# Mutating a nanobody against the transcription antitermination protein NusB

A tyrosine on one helix of NusB lies at the centre of the site examined here, flanked by leucines, an isoleucine, further tyrosines and a patch of charged side chains. The binder is a nanobody of 113 residues. All structures and binding outcomes described below are computed predictions, not measurements.

The target sequence is: MRKVGIKSRRKARQLALEVAYRLDLLSEEVNSTCQDVLSREECDNMCREFLTVIITSLEQHIDKIDELIKDSLVNWDFDRLSYIERAIMRIAVAELLGAADVPYKVTLSEAVELAKTYSTPSAAAFINGILDNIVEKLGIKKE

The starting nanobody is: DVQLQASGGGSVQAGGSLRLSCVASQNVERFVDTGWYRQVPGSQRERVALIIFGRIFYAGSVEGRFTISRDNAKNSIYLQMNNLKPEDSAVYYCRAEQSFDYWGQGTQVTVSS

Co-folded model of the target and the binder:
């Protein structure tokens, strides 16, 4: 089997992170932000399709996504999360809900890599723990 | 831990220019969100100019007059302020986002009419 699409989906996650971050910090509208992001980046058909899956899921399920994150925080206020950490968790949970064909371990691993790139190793460990708890709450089978 | 050191403020006549500098203790290219905010006493801090994922955003009140830039080699973020107005008088803070909000100590800008 080909490794085609791994780079496309990784790019889509990076773009989804920017979208989620800007929606939160700048109170932008989802459609205009997506159009802006897509106009600036080379994003092949697979990248565009996967970005659409993530952002559609995020938009459709934002209240549930935030509830899942809040319920998985122990002694931590959701509103005190950094914008980048909240955005990473939001797009990861959106992927878990909207991209059933992606193994959850891939979703979590990619979220951890985003945190290592854009935040800190301690933030990556924190995010991994929260997302692992959410996987259990969603009933996603761990194999 | 990230430390931000802001400088370049001062007093200037309306129509004048100032250049603010913010030096970070770490590589600024690690931060997806860097920029400048300002605060007048008794008000909340307001966004002035941001670099977010490499894209620049300006407050409407400063667009066309202010220019934000970043020099990764010097770990610095700059704000060139031209055609200054009395309403630009404020304490200017640089900010960087990572796991926490990191703020500089502020630099006072005073524009006299």
């Amino acid at each position: 089997m080909r490794k085609v699409g791994i780079k496309s989906r990784r790019k889509a996650r990076q773009l989804a992170l920017e979208v989620a971050y800007r929606l939160d910090l700048l109170s932008e509208e989802v459609n205009s932000t997506c159009q802006d992001v897509l106009s600036r980046e080379e994003c092949d058909n697979m990248c565009r399709e996967f970005l659409t899956v993530i952002i559609t899921s995020l938009e459709q399920h934002i209240d549930k996504i935030d509830e899942l994150i809040k319920d998985s925080l122990v002694n931590w206020d959701f509103d005190r999360l950094s914008y980048i950490e909240r955005a990473i968790m939001r797009i990861a949970v959106a992927e878990l809900l909207g991209a059933a064909d992606v193994p959850y371990k891939v979703t979590l691993s990619e979220a951890v890599e985003l945190a290592k790139t854009y935040s800190t190793p301690s933030a990556a460990a924190f995010i991994n723990g929260i997302l692992d708890n959410i996987v259990e709450k969603l009933g996603i089978k761990k194999e | 831990d990230v430390q931000l050191q802001a400088s370049g403020g001062g007093s200037v006549q309306a129509g004048g220019s100032l250049r603010l500098s913010c030096v970070a203790s770490q590589n600024v290219e690690r931060f997806v969100d860097t920029g400048w905010y300002r605060q007048v006493p008794g008000s909340q801090r307001e966004r002035v100019a941001l670099i977010i994922f490499g894209r620049i955003f300006y407050a409407g009140s400063v667009e066309g007059r202010f220019t934000i830039s970043r020099d990764n080699a010097k770990n610095s973020i700059y704000l060139q302020m031209n055609n200054l107005k009395p309403e630009d008088s404020a304490v200017y803070y640089c900010r960087a986002e990572q796991s926490f909000d990191y703020w500089g100590q502020g630099t006072q800008v005073t524009v006299s009419s």

Numbering is sequential along each chain and follows no antibody scheme. The central NusB residue, Tyr21, initially meets all three binding loops: Val32 and Asp33 in CDR1, Ile52 and Phe53 in CDR2, and Glu97 in CDR3. Each trial mutates the best nanobody so far, called the template, and is compared with it. Mutated residues always belong to the nanobody, and the partners they contact to NusB.

## Asp33 to Ala, Ile56 to Pro, Glu97 to Asp

Asp33 hydrogen-bonds to Tyr21, while Ile56 in CDR2 has no regular partner. Glu97 lies against Tyr21 and Tyr83 and bonds to the backbone of Tyr83 and Ile84. The predicted effect is positive, and this variant becomes the template. Ala33 still touches Tyr21, Asp97 now hydrogen-bonds to it, and Pro56 makes no steady contact. The nanobody's Gln98 loses its bonds to NusB, so the contacts do not readily explain the gain.

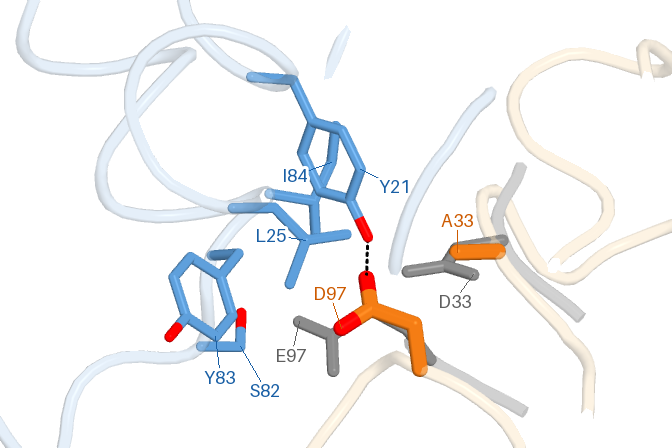
Glu97 to Asp and Asp33 to Ala near NusB Tyr21, Tyr83 and Ile84, with old side chains gray, new ones orange and target residues blue. These views use one predicted model apiece and draw its polar contacts as dashes; the discussion ignores those that don't recur across predictions.

## Val32 to Ser, Arg55 to Thr, Phe100 to His

Val32 nestles against Tyr21, Ile84 and Tyr118. Arg55 in CDR2 rests on Arg40, close to the positive charges of that residue and Arg22; Phe100 in CDR3 has no steady contact. The mutations are predicted to be tolerated, without gain, and the template stays. Ser32 gives up Tyr118 but hydrogen-bonds to Tyr21, Thr55 keeps Arg40, and His100 grazes Ser82. New polar contacts may offset the lost packing.

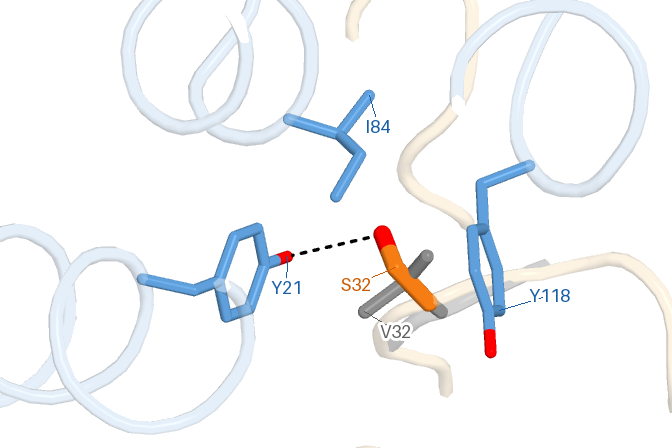
Val32 to Ser beside NusB Tyr21, Ile84 and Tyr118.

## Ile52 to Trp, Phe53 to Arg, Asp97 to Val

Ile52 sits against Tyr21 and Leu26, Phe53 spans Leu17, Glu18, Tyr21 and Tyr118, and Asp97 bonds to Tyr21. This variant is expected to be a far weaker binder. No reliable arrangement of the complex emerges, plausibly because bulk and charge enter a closely fitted, largely nonpolar contact.

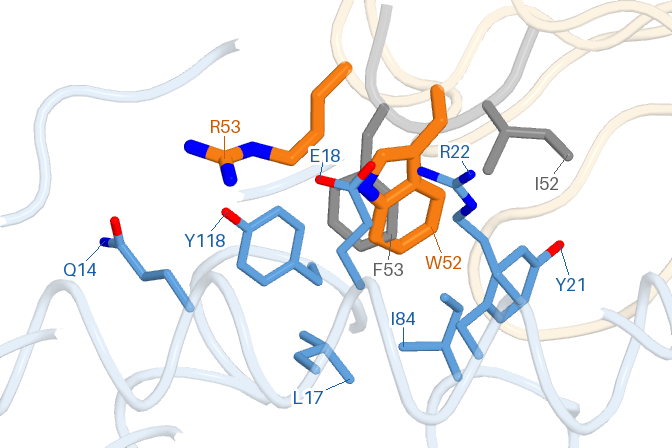
Ile52 to Trp and Phe53 to Arg with NusB Leu17, Glu18, Tyr21 and Tyr118.

## Ile52 to Tyr, Phe53 to His, Arg95 to Trp

The same CDR2 pair on Tyr21 changes, along with Arg95 in CDR3, which only brushes Tyr83. The prediction puts the variant far behind. Its placement is again uncertain, which casts suspicion on the shared positions, 52 and 53, without separating them.

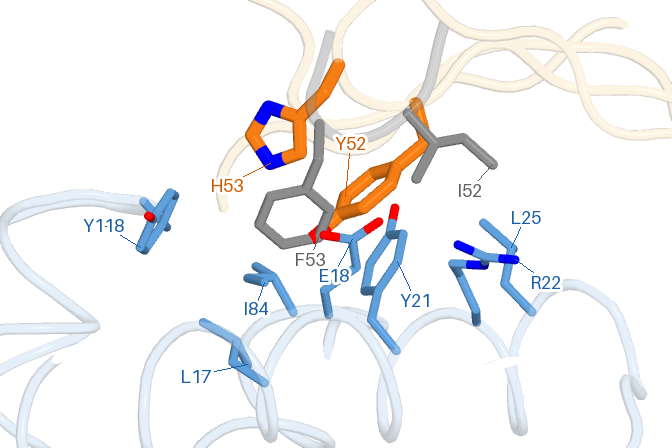
Ile52 to Tyr and Phe53 to His around NusB Leu17, Tyr21 and Tyr118.

## Arg30 to Gln, Gln98 to Val, Ser99 to Tyr

These contacts are all light: Arg30 in CDR1 with Ser119, Gln98 with Ser82, Ile84, Tyr118 and Ser119, and Ser99 with Ser82. The predicted effect is negative. Gln30 and Val98 no longer reach Ser119, and Tyr99 merely skims Ser82. This hydroxyl-rich edge may prefer glutamine and serine to less polar replacements.

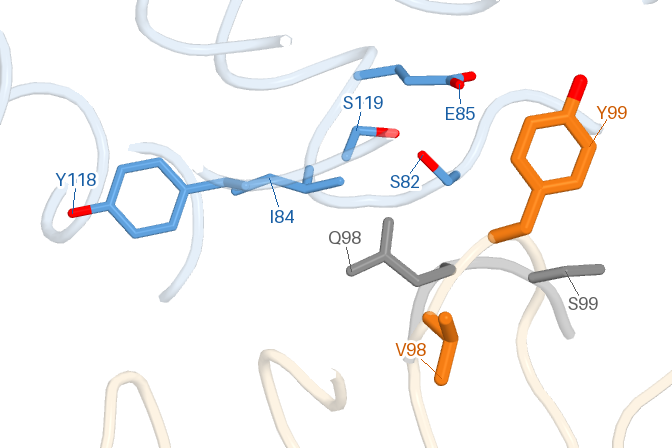
Ser99 to Tyr and Gln98 to Val near NusB Ser82, Ile84 and Ser119.

## Val32 to Ile, Ala33 to Lys, Ile52 to Phe

All three original side chains press against Tyr21. Enlarging them together is predicted to be severely damaging. The model finds no dependable binding position, suggesting crowding around the tyrosine.

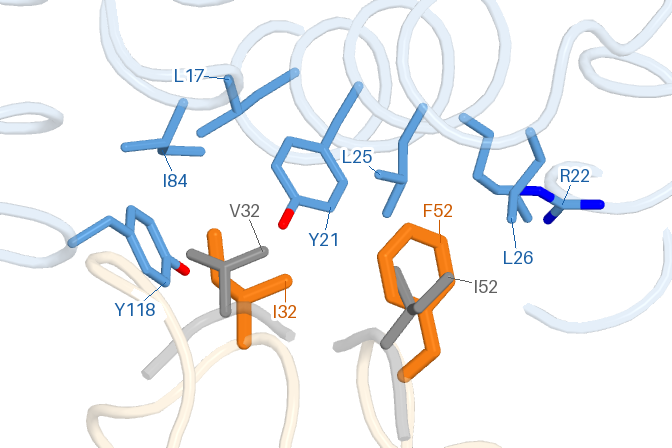
Val32 to Ile and Ile52 to Phe with NusB Tyr21, Leu26 and Ile84.

## Phe53 to His, Phe57 to Tyr, Asp97 to Leu

Phe53 covers the patch from Leu17 to Tyr118, Phe57 in CDR2 lies on Arg22 and Leu26, and Asp97 bonds to Tyr21. A much weaker binder is expected. His53 hydrogen-bonds to Tyr21 but loses Leu17 and Tyr118; Tyr57 adds a bond to Arg22; Leu97 meets Leu25 and Tyr83. The new bonds may be poor compensation for the packing lost at position 53.

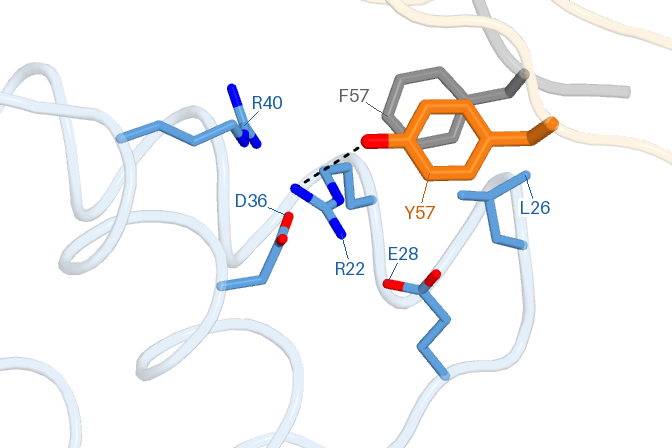
Phe57 to Tyr beside NusB Arg22 and Leu26.

## Ile52 to Trp, Phe57 to Val, Phe100 to Ile

Ile52 and Phe57 share Leu26 and touch Tyr21 and Arg22 respectively, while Phe100 has no partner. The predicted effect is strongly negative. No trustworthy complex is obtained, as with every earlier aromatic residue at position 52.

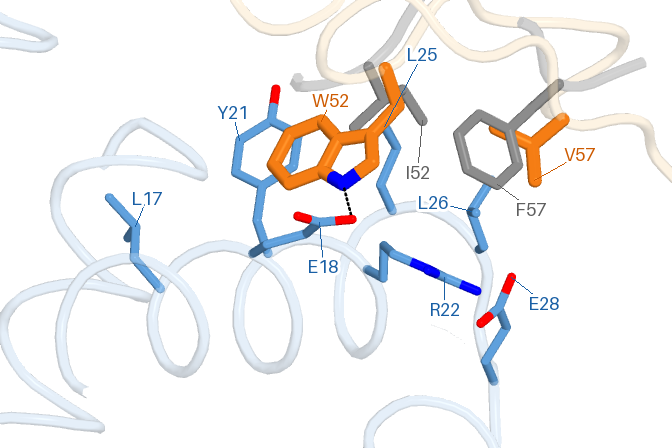
Ile52 to Trp and Phe57 to Val near NusB Tyr21, Arg22 and Leu26.

## Arg55 to Lys, Asp97 to Glu, Phe100 to Thr

Arg55 lies on Arg40, Asp97 bonds to Tyr21, and Phe100 is uninvolved. The variant comes out level in the prediction, leaving the template in place. Lys55 forms salt bridges with Glu18 and Glu41, Glu97 bonds to Tyr21 and the Tyr83 backbone, and Thr100 finds no partner. These extra polar contacts bring no net benefit, perhaps because water competes for them.

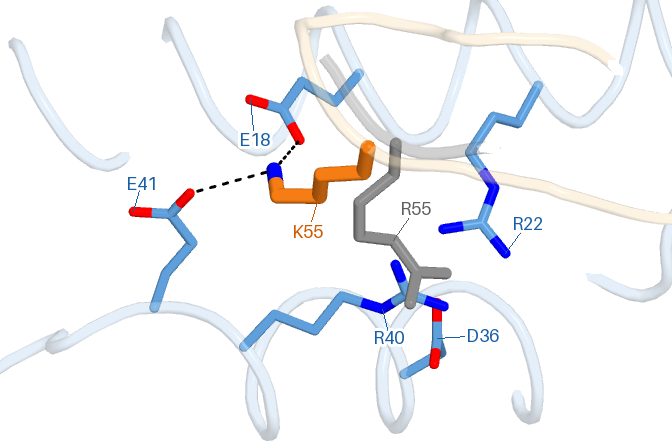
Arg55 to Lys among NusB Glu18, Arg40 and Glu41.

## Phe57 to Tyr, Asp97 to Tyr, Phe100 to Trp

Phe57 contacts Arg22 and Leu26, Asp97 holds Tyr21, and Phe100 has no steady contact. The combination is predicted to be very damaging. Tyr57 bonds to Arg22 but exchanges Leu26 for Arg40, Tyr97 lies against Tyr21, Leu25 and Tyr83, and Trp100 remains unengaged. Other CDR2 contacts change too, suggesting that the larger rings shift the nanobody.

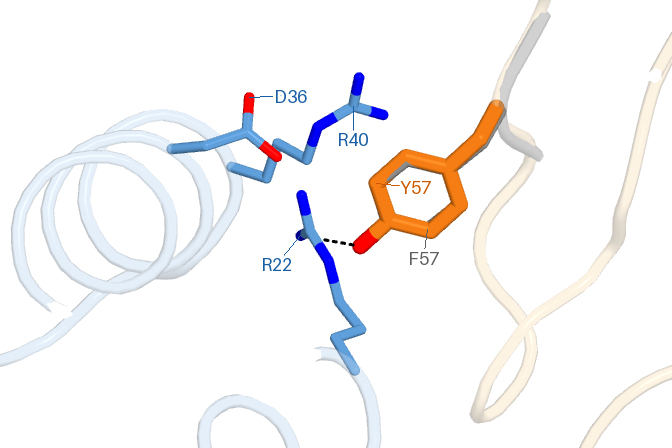
Phe57 to Tyr with NusB Arg22, Asp36 and Arg40, the old binder overlaid on the new pose.

## Val32 to Phe, Ile52 to Tyr, Arg95 to Tyr

Val32 and Ile52 both adjoin Tyr21, and Arg95 grazes Tyr83. This variant falls far behind in the prediction. It cannot be placed with confidence, and excess bulk near Tyr21 is again a plausible cause.

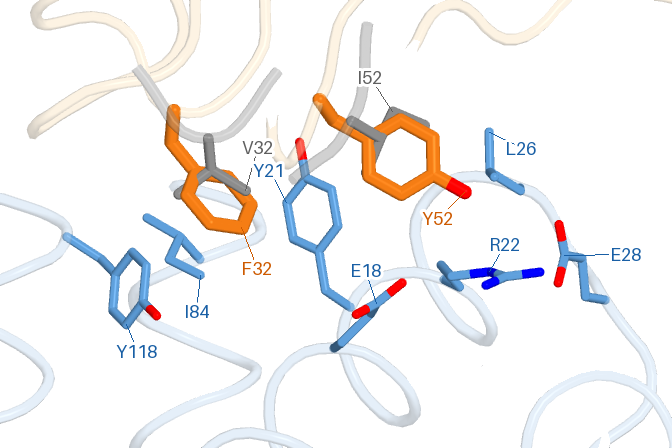
Ile52 to Tyr and Val32 to Phe around NusB Tyr21, Leu26 and Tyr118.

## Arg30 to Asp, Ile52 to Leu, Phe57 to Ile

Arg30 brushes Ser119, while Ile52 and Phe57 together cover Tyr21, Arg22 and Leu26. The result is expected to be a weaker binder. Asp30 has no partner, Leu52 trades Leu26 for Arg22, and Ile57 scarcely reaches Leu26. Leaving that leucine poorly covered probably contributes.

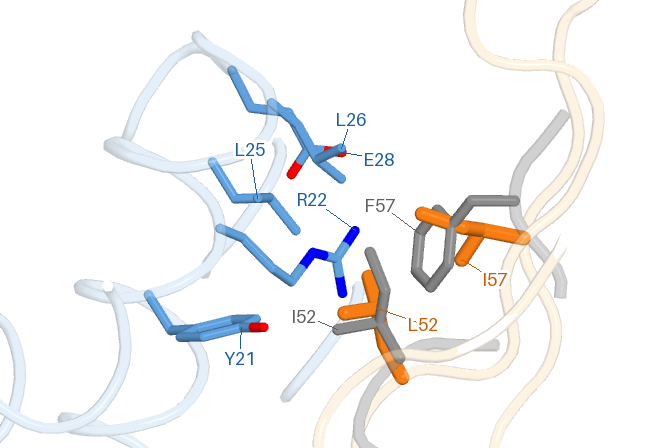
Ile52 to Leu and Phe57 to Ile near NusB Tyr21, Arg22 and Leu26.

## Leu50 to Ile, Ile52 to Ala, Phe100 to Glu

Leu50 in CDR2 lightly touches Leu25 and Leu26, Ile52 meets Tyr21 and Leu26, and Phe100 has no partner. The predicted effect is negative. Ile50 settles more firmly on both leucines, but Ala52 only skims Tyr21, as Glu100 does Ser82. Position 52 seems to suffer from too little volume as well as too much.

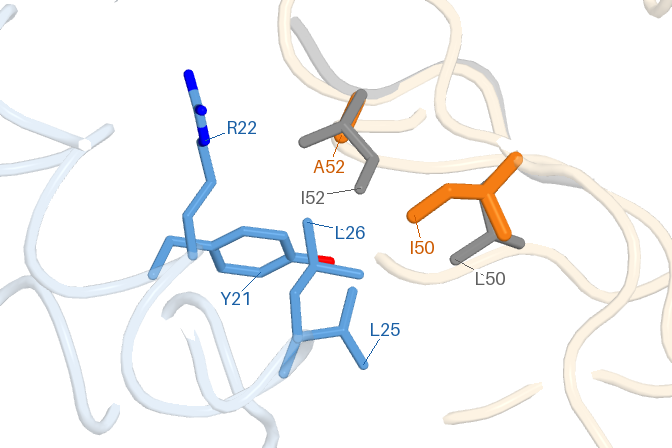
Ile52 to Ala and Leu50 to Ile with NusB Tyr21, Leu25 and Leu26.

## Arg55 to Glu, Asp97 to Tyr, Phe100 to Arg

Arg55 sits near the like charges of Arg22 and Arg40, Asp97 bonds to Tyr21, and Phe100 is unengaged. The variant comes out behind in the prediction. Glu55 forms a salt bridge with Arg40, Tyr97 meets Leu25 and Tyr83, and Arg100 finds no partner. The tyrosine may be too large, and reversing the charge at position 55 does not rescue the combination.

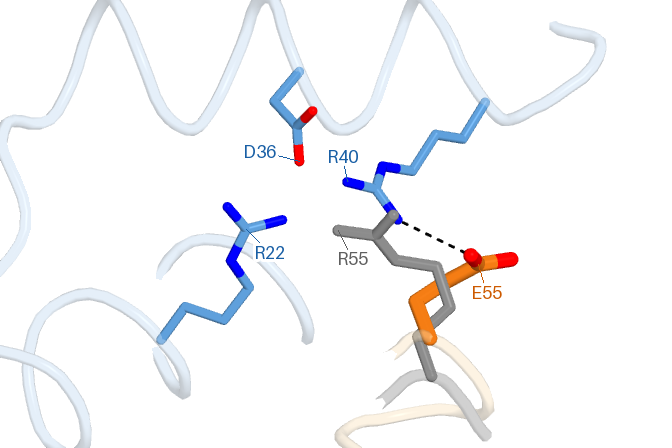
Arg55 to Glu among NusB Arg22, Asp36 and Arg40.

## Leu50 to Tyr, Arg55 to Leu, Asp97 to Phe

Leu50 grazes Leu25 and Leu26, Arg55 rests on Arg40, and Asp97 bonds to Tyr21. Predicted binding is far weaker. No reliable complex forms in the model; two new rings may compete for the space near Leu25.

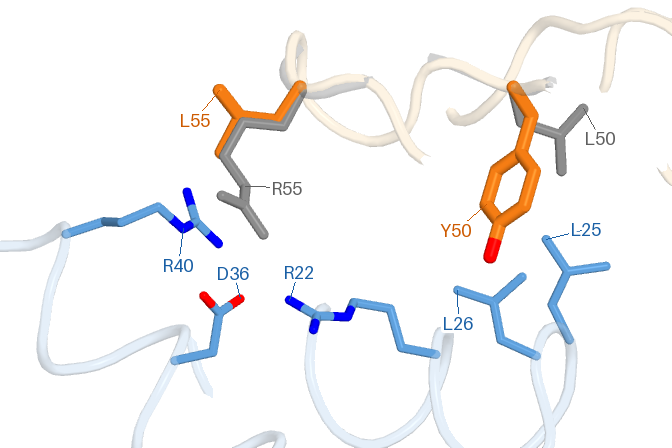
Arg55 to Leu and Leu50 to Tyr near NusB Leu25, Leu26 and Arg40, the variant overlaid on the earlier design's pose.

## Val32 to Phe, Phe57 to Glu, Gln98 to His

Val32 touches Tyr21, Ile84 and Tyr118, Phe57 covers Arg22 and Leu26, and Gln98 skims the edge around Ser119. The mutations are predicted to be damaging. Phe32 keeps the valine's partners, while His98 loses Ser119. Glu57 forms salt bridges with Arg22 and Arg40, but abandons Leu26 and approaches the acidic Glu28 and Asp36, which may cancel the attraction.

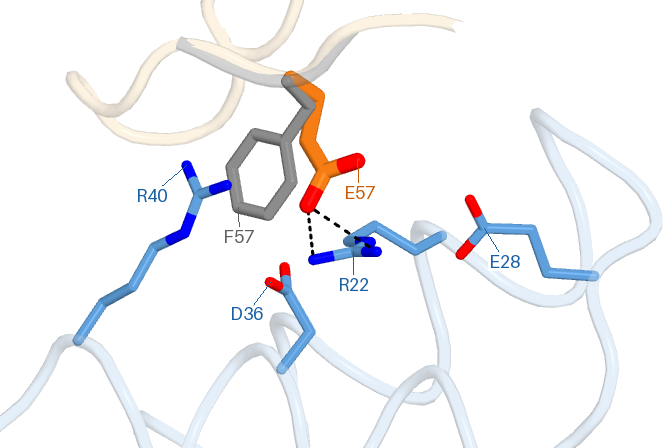
Phe57 to Glu with NusB Arg22, Glu28, Asp36 and Arg40, the old binder overlaid on the new pose.

## Leu50 to Tyr, Phe53 to Tyr, Phe100 to Leu

Leu50 brushes Leu25 and Leu26, Phe53 spans Leu17, Glu18, Tyr21 and Tyr118, and Phe100 has no partner. The predicted effect is strongly negative. Tyr50 meets Leu25 and Leu100 reaches Tyr83, but Tyr53 loses Leu17 and Tyr21. Even an added hydroxyl may unseat this ring, although Tyr50 could share the responsibility.

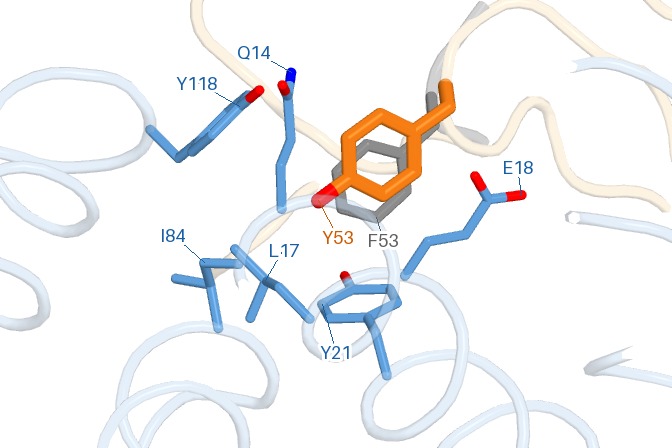
Phe53 to Tyr beside NusB Leu17, Glu18, Tyr21 and Tyr118.

## Thr34 to Ile, Asp97 to Leu, Phe100 to Tyr

Thr34 in CDR1 and Phe100 lack steady contacts, and Asp97 bonds to Tyr21. The set is predicted to be advantageous and becomes the template. Leu97 exchanges the hydrogen bond for nonpolar contact with Leu25 and Tyr83, and the neighbouring Gln98 settles against Ser119. Ile34 and Tyr100 remain without partners but could act indirectly. Leucine plausibly suits this patch, in which case its earlier setback arose from the accompanying His53 and Tyr57.

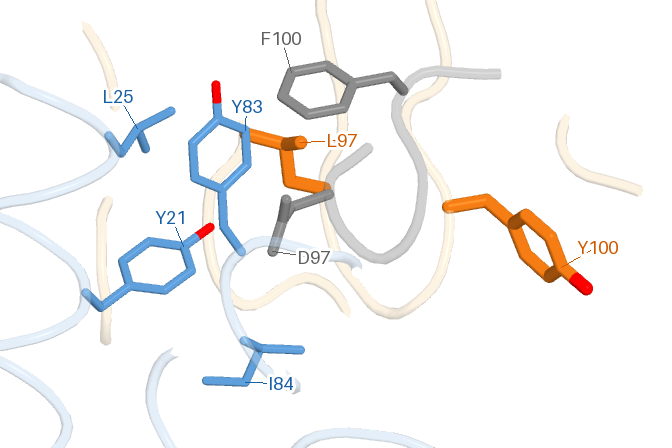
Asp97 to Leu and Phe100 to Tyr near NusB Tyr21, Leu25 and Tyr83.

## The final design

The best design carries Ala33, Ile34, Pro56, Leu97 and Tyr100. It is expected to be a far stronger binder than the starting nanobody, and its interface is modelled with confidence.

Its sequence is: DVQLQASGGGSVQAGGSLRLSCVASQNVERFVAIGWYRQVPGSQRERVALIIFGRPFYAGSVEGRFTISRDNAKNSIYLQMNNLKPEDSAVYYCRALQSYDYWGQGTQVTVSS

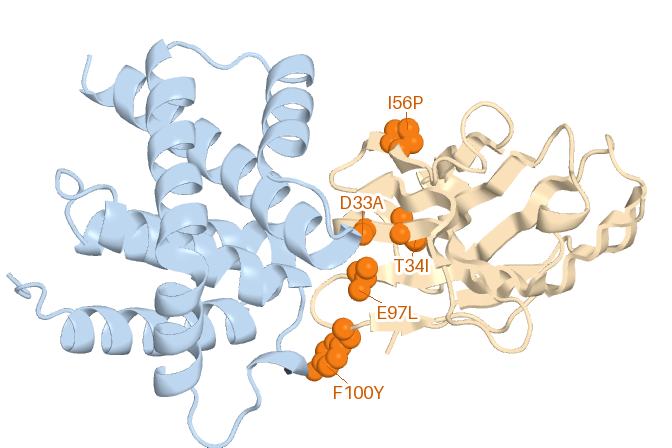
The final complex, with NusB pale blue, the nanobody pale orange and side chains that differ from the start as orange spheres.

## What NusB asks of a binder

The predictions favor a close nonpolar fit around NusB Tyr21, supplied by the nanobody's Val32, Ala33, Ile52 and Phe53. Position 52 appears to need isoleucine's size and shape, and position 53 a plain aromatic ring reaching Leu17 and Tyr118. Phe57 is favored against Arg22. Every variant altering one of these three CDR2 residues falls behind, although no mutation is tested alone.

At position 97, the predictions favor leucine against NusB Leu25 and Tyr83, with acidic residues also workable. Polar Gln98 and Ser99 suit the edge at Ser119. Position 55 accepts arginine, lysine or threonine, and position 100 contributes little direct contact.

The changes to avoid, by prediction, are aromatic residues at positions 50, 52 and 97, and trading nonpolar packing in CDR2 for extra hydrogen bonds or salt bridges.